A glutamate sits in a loop between helices of the DUF3791 domain-containing protein from Faecalicoccus pleomorphus, with tyrosine and leucine side chains close by. This patch is the target for an antibody Fv. Every structure and verdict here is computed from a model of the interface, and none is measured.

Target sequence: MKPMDEITFIVLCIQRLALYLEISQEEVYTRFNAKKIIENFILPCFSVLKTQSWLIVQNELVALMQN

Starting design: VH: QITLKESGPTLVKPTQTLTLTCTFSGFSSDAELGRVSWIRQPPGKALEWLASINVLDSKKNNPSLKSRLTVTKDTSKNQVVLTMTNMDPVDTATYYCARPDIRNYYTRAFKVWGQGTLVTVSS VL: DIQMTQSPSSLSTSVGDRVTITCRASQGISNALAWYQQKPGKAPKLLIYAASNLQSGVASRFSGSGSGTDFTFTISSLQPEDVATYFCQQSYSTPRTFGQGTKLEIK

Here is the predicted structure of the unmutated complex.
């Protein structure tokens, strides 16, 4: 039994954001890279983010992508 | 809850450019805008999807209208703006802005609609 | 573009009757289909999404079924307030496209 790991969570974030924003997963990843979202937000905050509702995580990620 | 309202001219002349504004409210943050679409309905005819824009400026246009359409947003004003060039009497329609429910966005069905605004194109 | 063809174009029936409207897509769209009700002078109201899911707040007499290319919308027992035009819409690809509508009247 494996708990959700950081890589699986990152993949889920990218997939769900692509659906929400109606853009490709590649575009989401490109925008993540442009703002260093994985290394500066997702990974450092993983233990908290994995307990949040998707709507909360979605709103935070979108806000970071806009800045 | 989230509301949308269209505003702009009700009468334009052939060849003029139409500018319509969709004003939205009831959001707790800009992230909840999602993807807003413009959709029109000529009197007595089917709905036609025109264009969309999301919170990150990703835009999609109906290819049948080519470069006549421009969609932009200003989230500081809670607005999405449609510009349609070279208007013709066949463009007479009720124009709506609409979006999916943010909780069921993956369905891409339009849950939230403005009241619509009739735009008549005549000389 | 994916063409949506609705049948019938109009329908007149009695209160309490079962109503069936069909929608056919020009290519497979999985379950990416919605049904709307539109009354004169009003914006469309979403009734059914993803072919068969009832939108919150919509009466249970409305239902939908189908997948792929052939879809059915049903009103199990027609009520006076159901007089309207009904449209299908595919959400599979852009541009989003709509059926031409079915005008429903009461005899």
């Amino acid at each position: 039994m494996k708990p959700m790991d950081e890589i699986t969570f990152i993949v889920l974030c990218i997939q769900r954001l692509a659906l929400y924003l109606e853009i490709s997963q590649e575009e989401v990843y490109t925008r993540f890279n442009a703002k260093k979202i994985i290394e500066n937000f997702i990974l450092p905050c993983f233990s908290v983010l994995k307990t949040q509702s998707w709507l909360i995580v979605q709103n935070e990620l979108v806000a970071l992508m806009q800045n | 809850q989230i509301t949308l309202k269209e505003s702009g001219p009700t009468l334009v002349k052939p060849t003029q450019t139409l500018t319509l504004t969709c004003t939205f409210s009831g959001f707790s943050s800009d992230a909840e805008l999602g993807r807003v679409s413009w959709i029109r309905q000529p009197p007595g005819k089917a709905l036609e999807w025109l264009a969309s824009i999301n919170v990150l400026d990703s835009k999609k246009n109906n290819p049948s209208l080519k470069s006549r359409l421009t969609v932009t947003k200003d989230t500081s004003k809670n607005q999405v703006v449609l510009t349609m060039t070279n208007m013709d009497p066949v463009d007479t329609a009720t124009y709506y802005c609409a979006r999916p429910d943010i909780r069921n966005y993956y369905t891409r069905a339009f849950k939230v609609w403005g009241q619509g605004t009739l735009v008549t194109v005549s000389s | 573009d994916i063409q949506m063809t609705q049948s019938p174009s109009s329908l007149s029936t009695s209160v309490g009757d079962r109503v069936t409207i069909t929608c056919r897509a020009s290519q497979g769209i999985s379950n990416a289909l919605a049904w709307y009700q539109q009354k004169p002078g009003k914006a469309p109201k979403l009734l059914i999404y993803a072919a068969s899911n009832l939108q919150s707040g919509v009466a249970s007499r409305f239902s939908g079924s189908g997948s792929g290319t052939d879809f059915t919308f049903t009103i199990s027992s027609l009520q006076p307030e159901d007089v309207a035009t009904y449209f299908c819409q595919q959400s599979y690809s852009t541009p989003r496209t709509f059926g031409q509508g079915t005008k429903l009247e009461i005899k």

H: and L: mark the antibody's heavy and light chains, and unprefixed residues belong to the target. Numbering runs sequentially along each chain, without an antibody scheme.

At the start, that glutamate, Glu22, forms salt bridges with H:Arg35, H:Arg108 and L:Arg96. Each mutant is built on the best design so far and compared with it.

Q: What do H:p.Glu32Tyr and H:p.Arg108Ala do?

A: The modelled interaction gets weaker. H:Glu32 in CDR-H1 only grazes Tyr20 and Asn59, whereas H:Arg108 in CDR-H3 pairs with Glu22. Alanine cannot supply that charge, a plausible cost, though the mutant has no reliable structure.

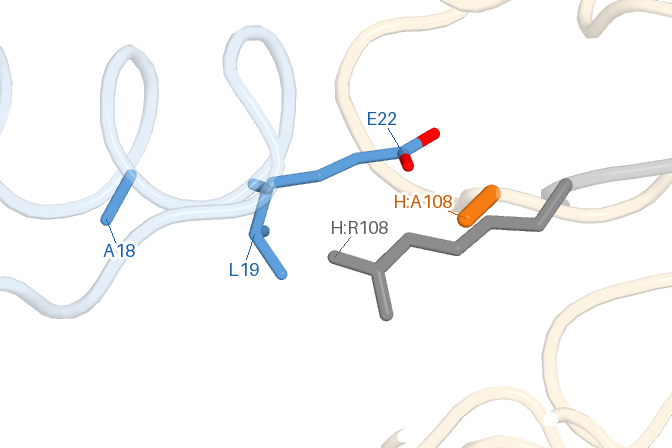
H:p.Arg108Ala near Ala18, Leu19 and Glu22, with the old side chain gray, the new one orange and target residues blue. Dashes in these pictures mark polar contacts in a single prediction; only those that persist from model to model count as bonds in the text.

Q: How do H:p.Arg35Tyr and H:p.Arg108Trp fare?

A: They bring a predicted loss. Both replace a positive partner of Glu22 with a bulky neutral ring, and where those rings settle is uncertain.

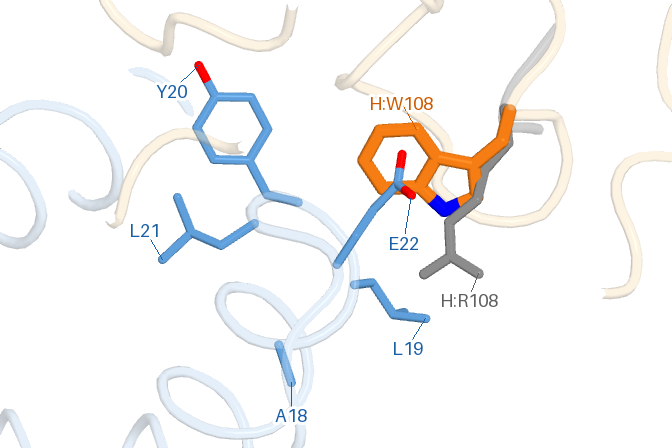
H:p.Arg108Trp laid onto the earlier pose, near Leu19, Tyr20 and Glu22.

Q: What about H:p.Leu33Val with H:p.Val55Ile?

A: This is a poorer predicted binder. H:Leu33 brushes Tyr20, and H:Val55 in CDR-H2 rests against Gln66. Both swaps are conservative, and without a dependable pose the contacts offer no explanation.

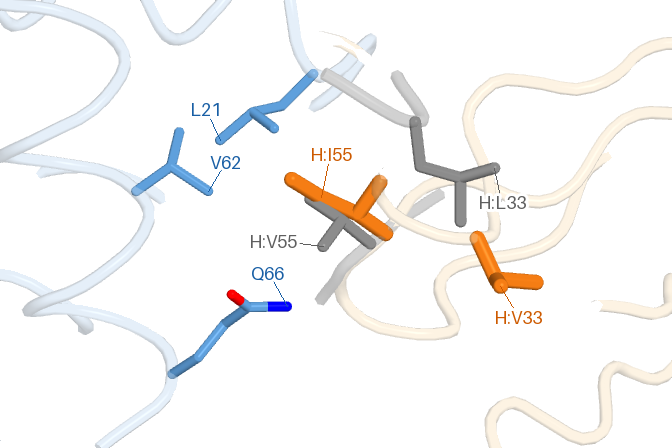
H:p.Val55Ile and H:p.Leu33Val with Leu21, Val62 and Gln66.

Q: What follows from H:p.Leu56Val, H:p.Tyr105Met and H:p.Arg108Gly?

A: The mutant is expected to be a weaker binder. H:Leu56 nestles among Leu21, Arg31, Met65 and Gln66, while H:Tyr105 lies against Leu19 and Tyr20 and hydrogen-bonds to Trp54. The new arrangement is unclear, but shorter reach, a missing ring and lost charge could each matter.

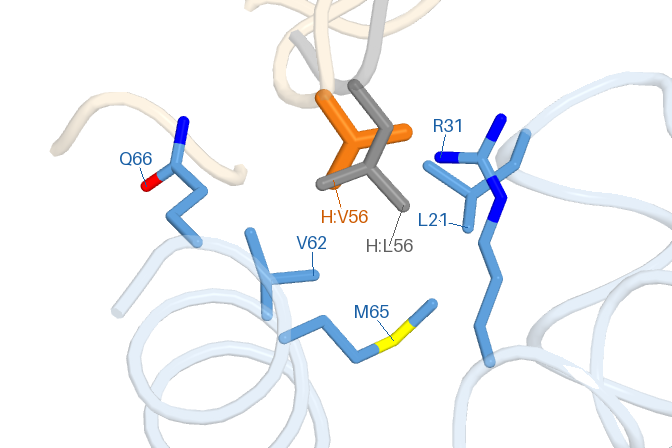
H:p.Leu56Val among Leu21, Arg31, Met65 and Gln66.

Q: And H:p.Asn54Asp with H:p.Arg108Tyr?

A: The pair is predicted to be harmful. H:Asn54 hydrogen-bonds to the Leu21 backbone. Aspartate lacks its donor group and adds negative charge just as Glu22 loses an arginine partner, a possible cause with no firm structure to check.

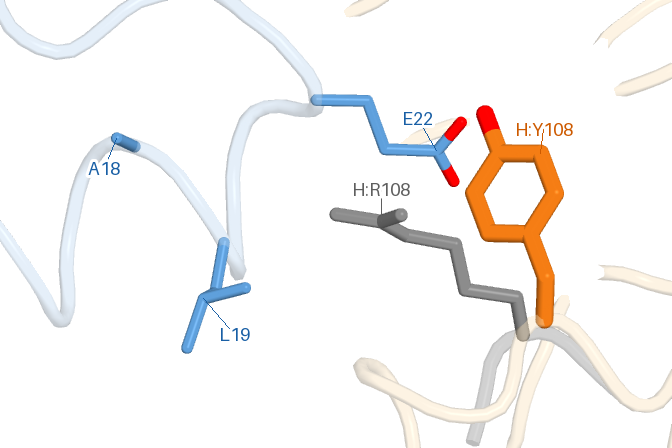
H:p.Arg108Tyr overlaid on the earlier pose, beside Ala18, Leu19 and Glu22.

Q: How about H:p.Asn54Val, H:p.Ser58Thr and H:p.Arg108Phe?

A: The result is a predicted loss. Valine and phenylalanine cannot reproduce the side-chain bonds to Leu21 and Glu22, while H:Ser58 has only faint contact to lose. The mutant cannot be placed confidently.

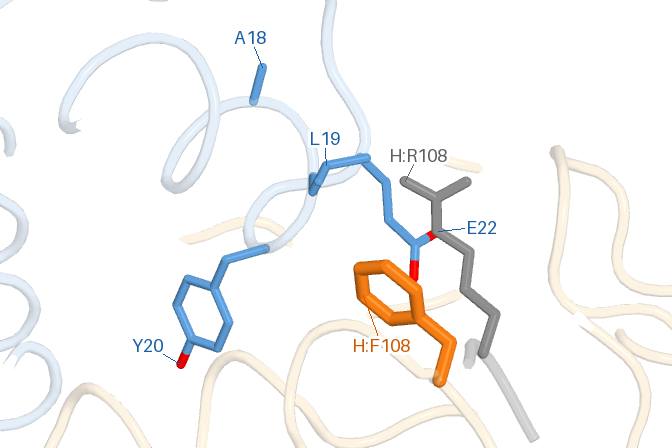
H:p.Arg108Phe near Leu19, Tyr20 and Glu22.

Q: What happens with H:p.Arg35Ile and H:p.Val55Thr?

A: The modelled interaction gets much stronger, and both mutations carry forward. H:Ile35 in CDR-H1 gives up arginine's salt bridge and its hydrogen bond to the Leu21 backbone, yet still leans on Glu22. H:Thr55 touches Val62 as well as Gln66, and new packing joins H:Asn54 to Leu21 and H:Tyr105 to Gln58. A compact side chain at H:35 may let neighbouring loops seat better, though the mutations' shares cannot be separated.

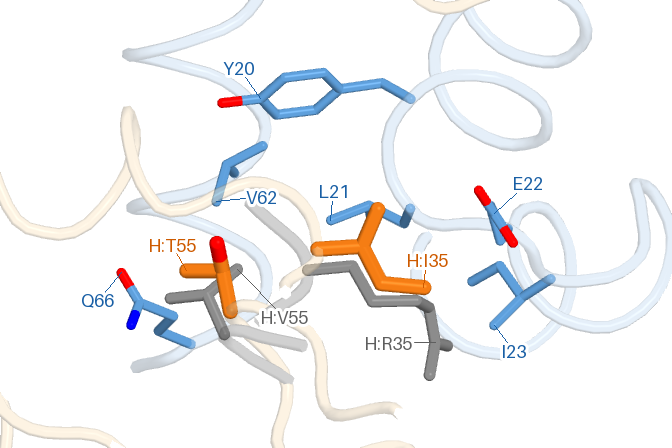
H:p.Arg35Ile and H:p.Val55Thr with Leu21, Glu22, Val62 and Gln66.

Q: What comes of H:p.Glu32Ser, H:p.Arg99His and H:p.Pro100Asn?

A: They give a large predicted loss. The original residues only skim the target, around Tyr20 and Glu22, so direct contacts explain little. Replacing proline might loosen CDR-H3, but no trustworthy pose emerges.

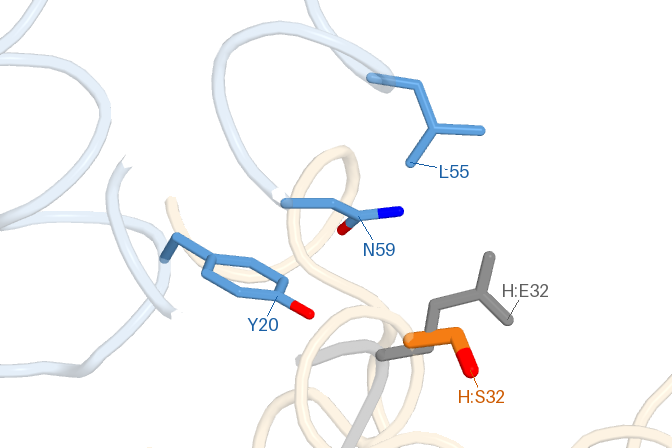
H:p.Glu32Ser superimposed on the earlier pose, near Tyr20, Leu55 and Asn59.

Q: How do H:p.Thr55Val, H:p.Ser58Thr and H:p.Tyr106Gly fare?

A: This is a better predicted binder and becomes the best design so far. With its extra methyl group, H:Thr58 packs against Ile23, which serine hardly reaches. H:Val55 retains Val62 and Gln66, H:Gly106 loses most contact with Leu19, and H:Tyr105 trades its Gln58 contacts for packing against Trp54. The Ile23 contact may outweigh the missing ring.

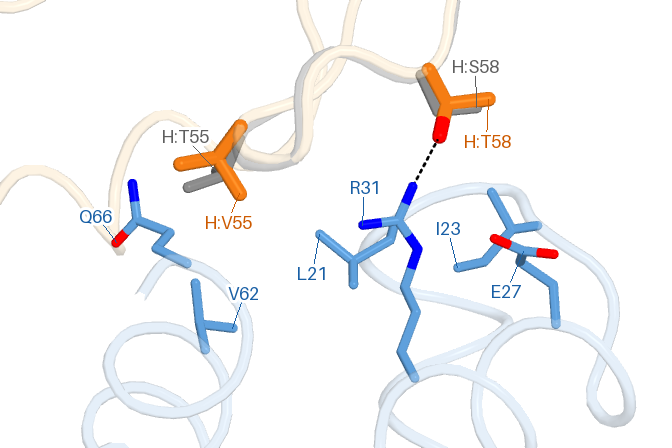
H:p.Thr55Val and H:p.Ser58Thr with Ile23, Val62 and Gln66.

Q: What do H:p.Gly34Trp and H:p.Asn54Tyr do?

A: The modelled interaction gets far weaker. The H:Gly34 backbone hydrogen-bonds to Tyr20, and H:Asn54 sits against Leu21. Large rings probably crowd this close approach, although their placement is unresolved.

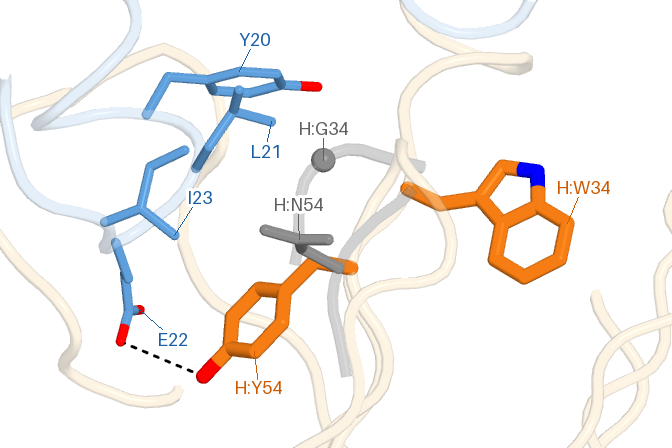
H:p.Asn54Tyr and H:p.Gly34Trp beside Tyr20, Leu21, Glu22 and Ile23.

Q: What about H:p.Asp30Ser with H:p.Gly106Tyr?

A: The pair is predicted to be helpful, and both are kept. The restored tyrosine covers hydrophobic Leu19, while H:Tyr105 regains its hydrogen bond and packing with Gln58 and stops packing against Trp54. H:Ser30, like aspartate, merely brushes Gln66, though removing a charge could also contribute.

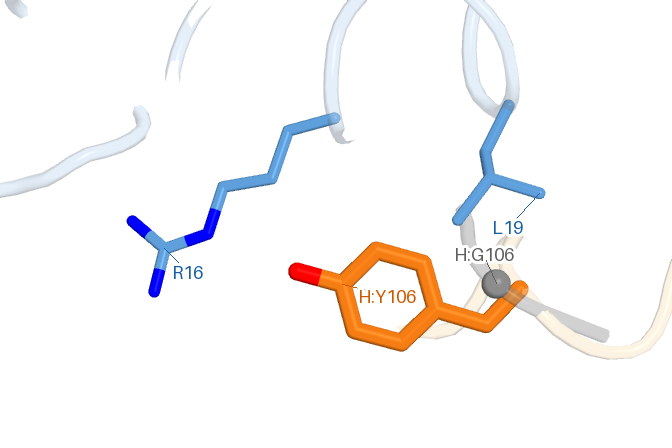
H:p.Gly106Tyr near Arg16 and Leu19.

Q: Where do H:p.Ser29His and H:p.Asn54Ser lead?

A: The mutant is expected to be a much weaker binder. H:His29 gains packing against Asn59, but the shorter H:Ser54 loses both the hydrogen bond and the packing with Leu21, and H:Val55 slips off Gln66. Asparagine's reach seems important here.

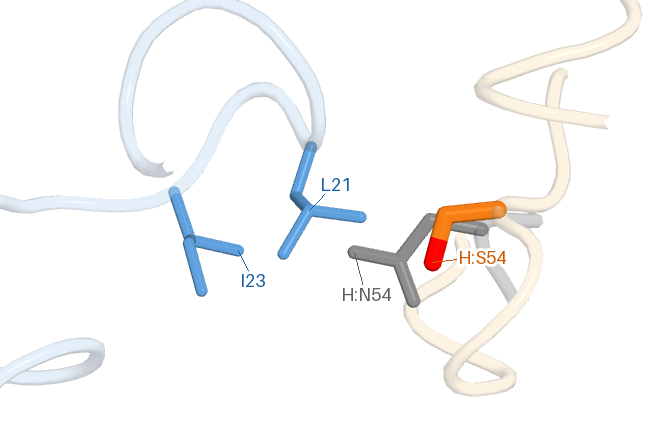
H:p.Asn54Ser beside Leu21 and Ile23.

Q: What is the effect of H:p.Ile35Arg, H:p.Thr58Ser and H:p.Arg108His?

A: The predicted loss is large. H:Arg35 recovers its salt bridge and backbone hydrogen bond, and H:His108 adds a hydrogen bond to Glu22. Yet packing fades between H:Ser58 and Ile23, H:Asn54 and Leu21, and H:Tyr105 and Gln58. Close fit appears to count for more than extra polar bonds around Glu22.

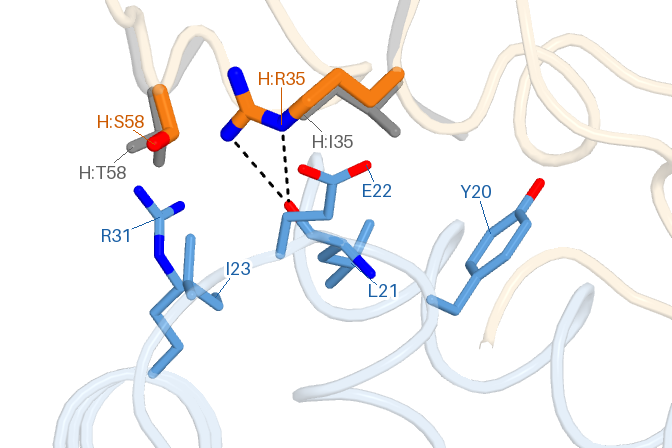
H:p.Ile35Arg and H:p.Thr58Ser with Leu21, Glu22 and Ile23.

Q: And H:p.Tyr106Phe with L:p.Arg96Ser?

A: This is a poorer predicted binder. H:Phe106 keeps Leu19 and adds Arg16, but L:Ser96 in CDR-L3 makes no lasting target contact. The lost salt bridge to Glu22 is the likelier cause.

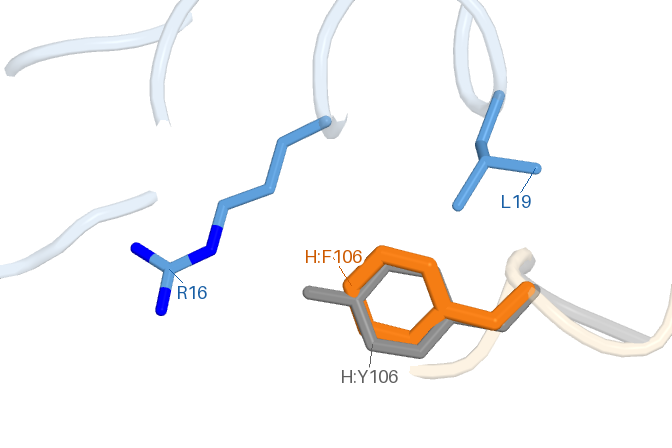
H:p.Tyr106Phe near Arg16 and Leu19.

Q: What happens with H:p.Ala31Phe and H:p.Lys60Tyr?

A: Together they are predicted to be very harmful. Small H:Ala31 tucks against Asn59 and Val62, and H:Lys60 hydrogen-bonds to the Glu22 backbone. Rings may fit these spots badly, but the mutant's geometry is too uncertain to say.

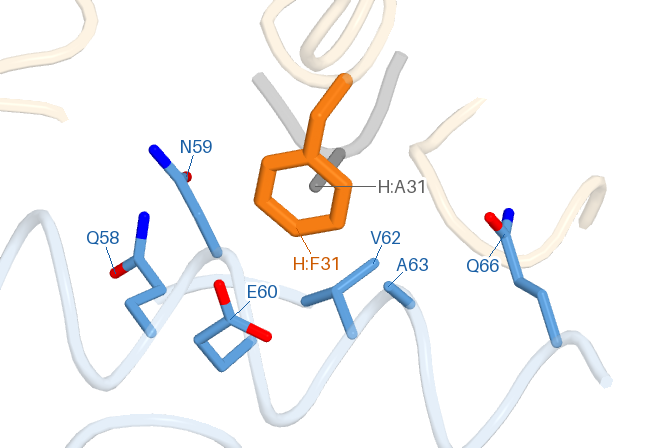
H:p.Ala31Phe among Asn59, Val62 and Ala63.

Q: How about H:p.Ala31Met, H:p.Glu32Thr and H:p.Tyr105Met?

A: This is a far poorer predicted binder. H:Met31 exchanges Val62 for Ala63. H:Thr32 drops the hydrogen bond and packing that glutamate by now makes with Asn59, although both positions keep their backbone bonds to Tyr20. H:Met105 only grazes Leu19 and Trp54, losing tyrosine's broad packing and hydrogen bonds, probably a major part of the cost.

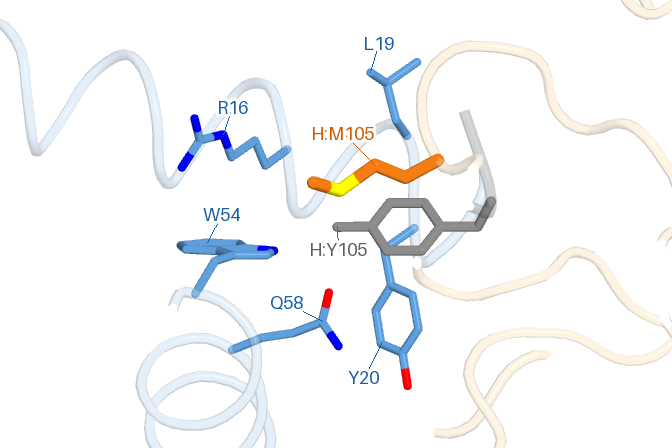
H:p.Tyr105Met with Leu19, Tyr20, Trp54 and Gln58.

The best design overall differs from the start by H:p.Asp30Ser, H:p.Arg35Ile and H:p.Ser58Thr. Its interface is confidently modelled, and it is expected to be a much stronger binder.

Final design: VH: QITLKESGPTLVKPTQTLTLTCTFSGFSSSAELGIVSWIRQPPGKALEWLASINVLDTKKNNPSLKSRLTVTKDTSKNQVVLTMTNMDPVDTATYYCARPDIRNYYTRAFKVWGQGTLVTVSS VL: DIQMTQSPSSLSTSVGDRVTITCRASQGISNALAWYQQKPGKAPKLLIYAASNLQSGVASRFSGSGSGTDFTFTISSLQPEDVATYFCQQSYSTPRTFGQGTKLEIK

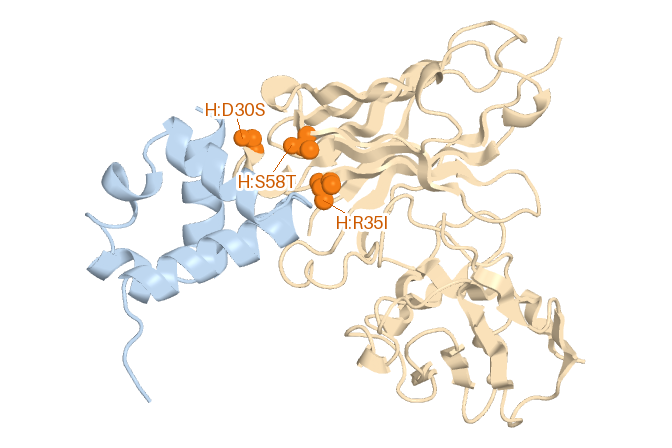
The final complex, with the target pale blue, the antibody pale orange and side chains that differ from the start as orange spheres.

For this target, the predictions favor a close fit along the stretch from Leu19 to Ile23. That means compact, branched H:Ile35 against Glu22, the amide of H:Asn54 at Leu21, and H:Thr58 against Ile23. Some positive charge remains around Glu22, with L:Arg96 forming the salt bridge and H:Arg108 packing alongside.

Around that core, they favor small H:Ala31 and H:Gly34 with backbones bonded to Tyr20, polar H:Glu32 at Asn59, and H:Lys60 reaching the Glu22 backbone. Aliphatic H:Val55, H:Leu56 and H:Ile102 cover the helices, a ring at H:106 covers Leu19, and H:Tyr105 combines packing with hydrogen bonds to Trp54 and Gln58.

They disfavor bulk at H:31 and H:34, arginine at H:35, and replacing H:Asn54, H:Tyr105, H:Arg108 or L:Arg96. Because every mutant combines mutations, each single-position preference remains an inference.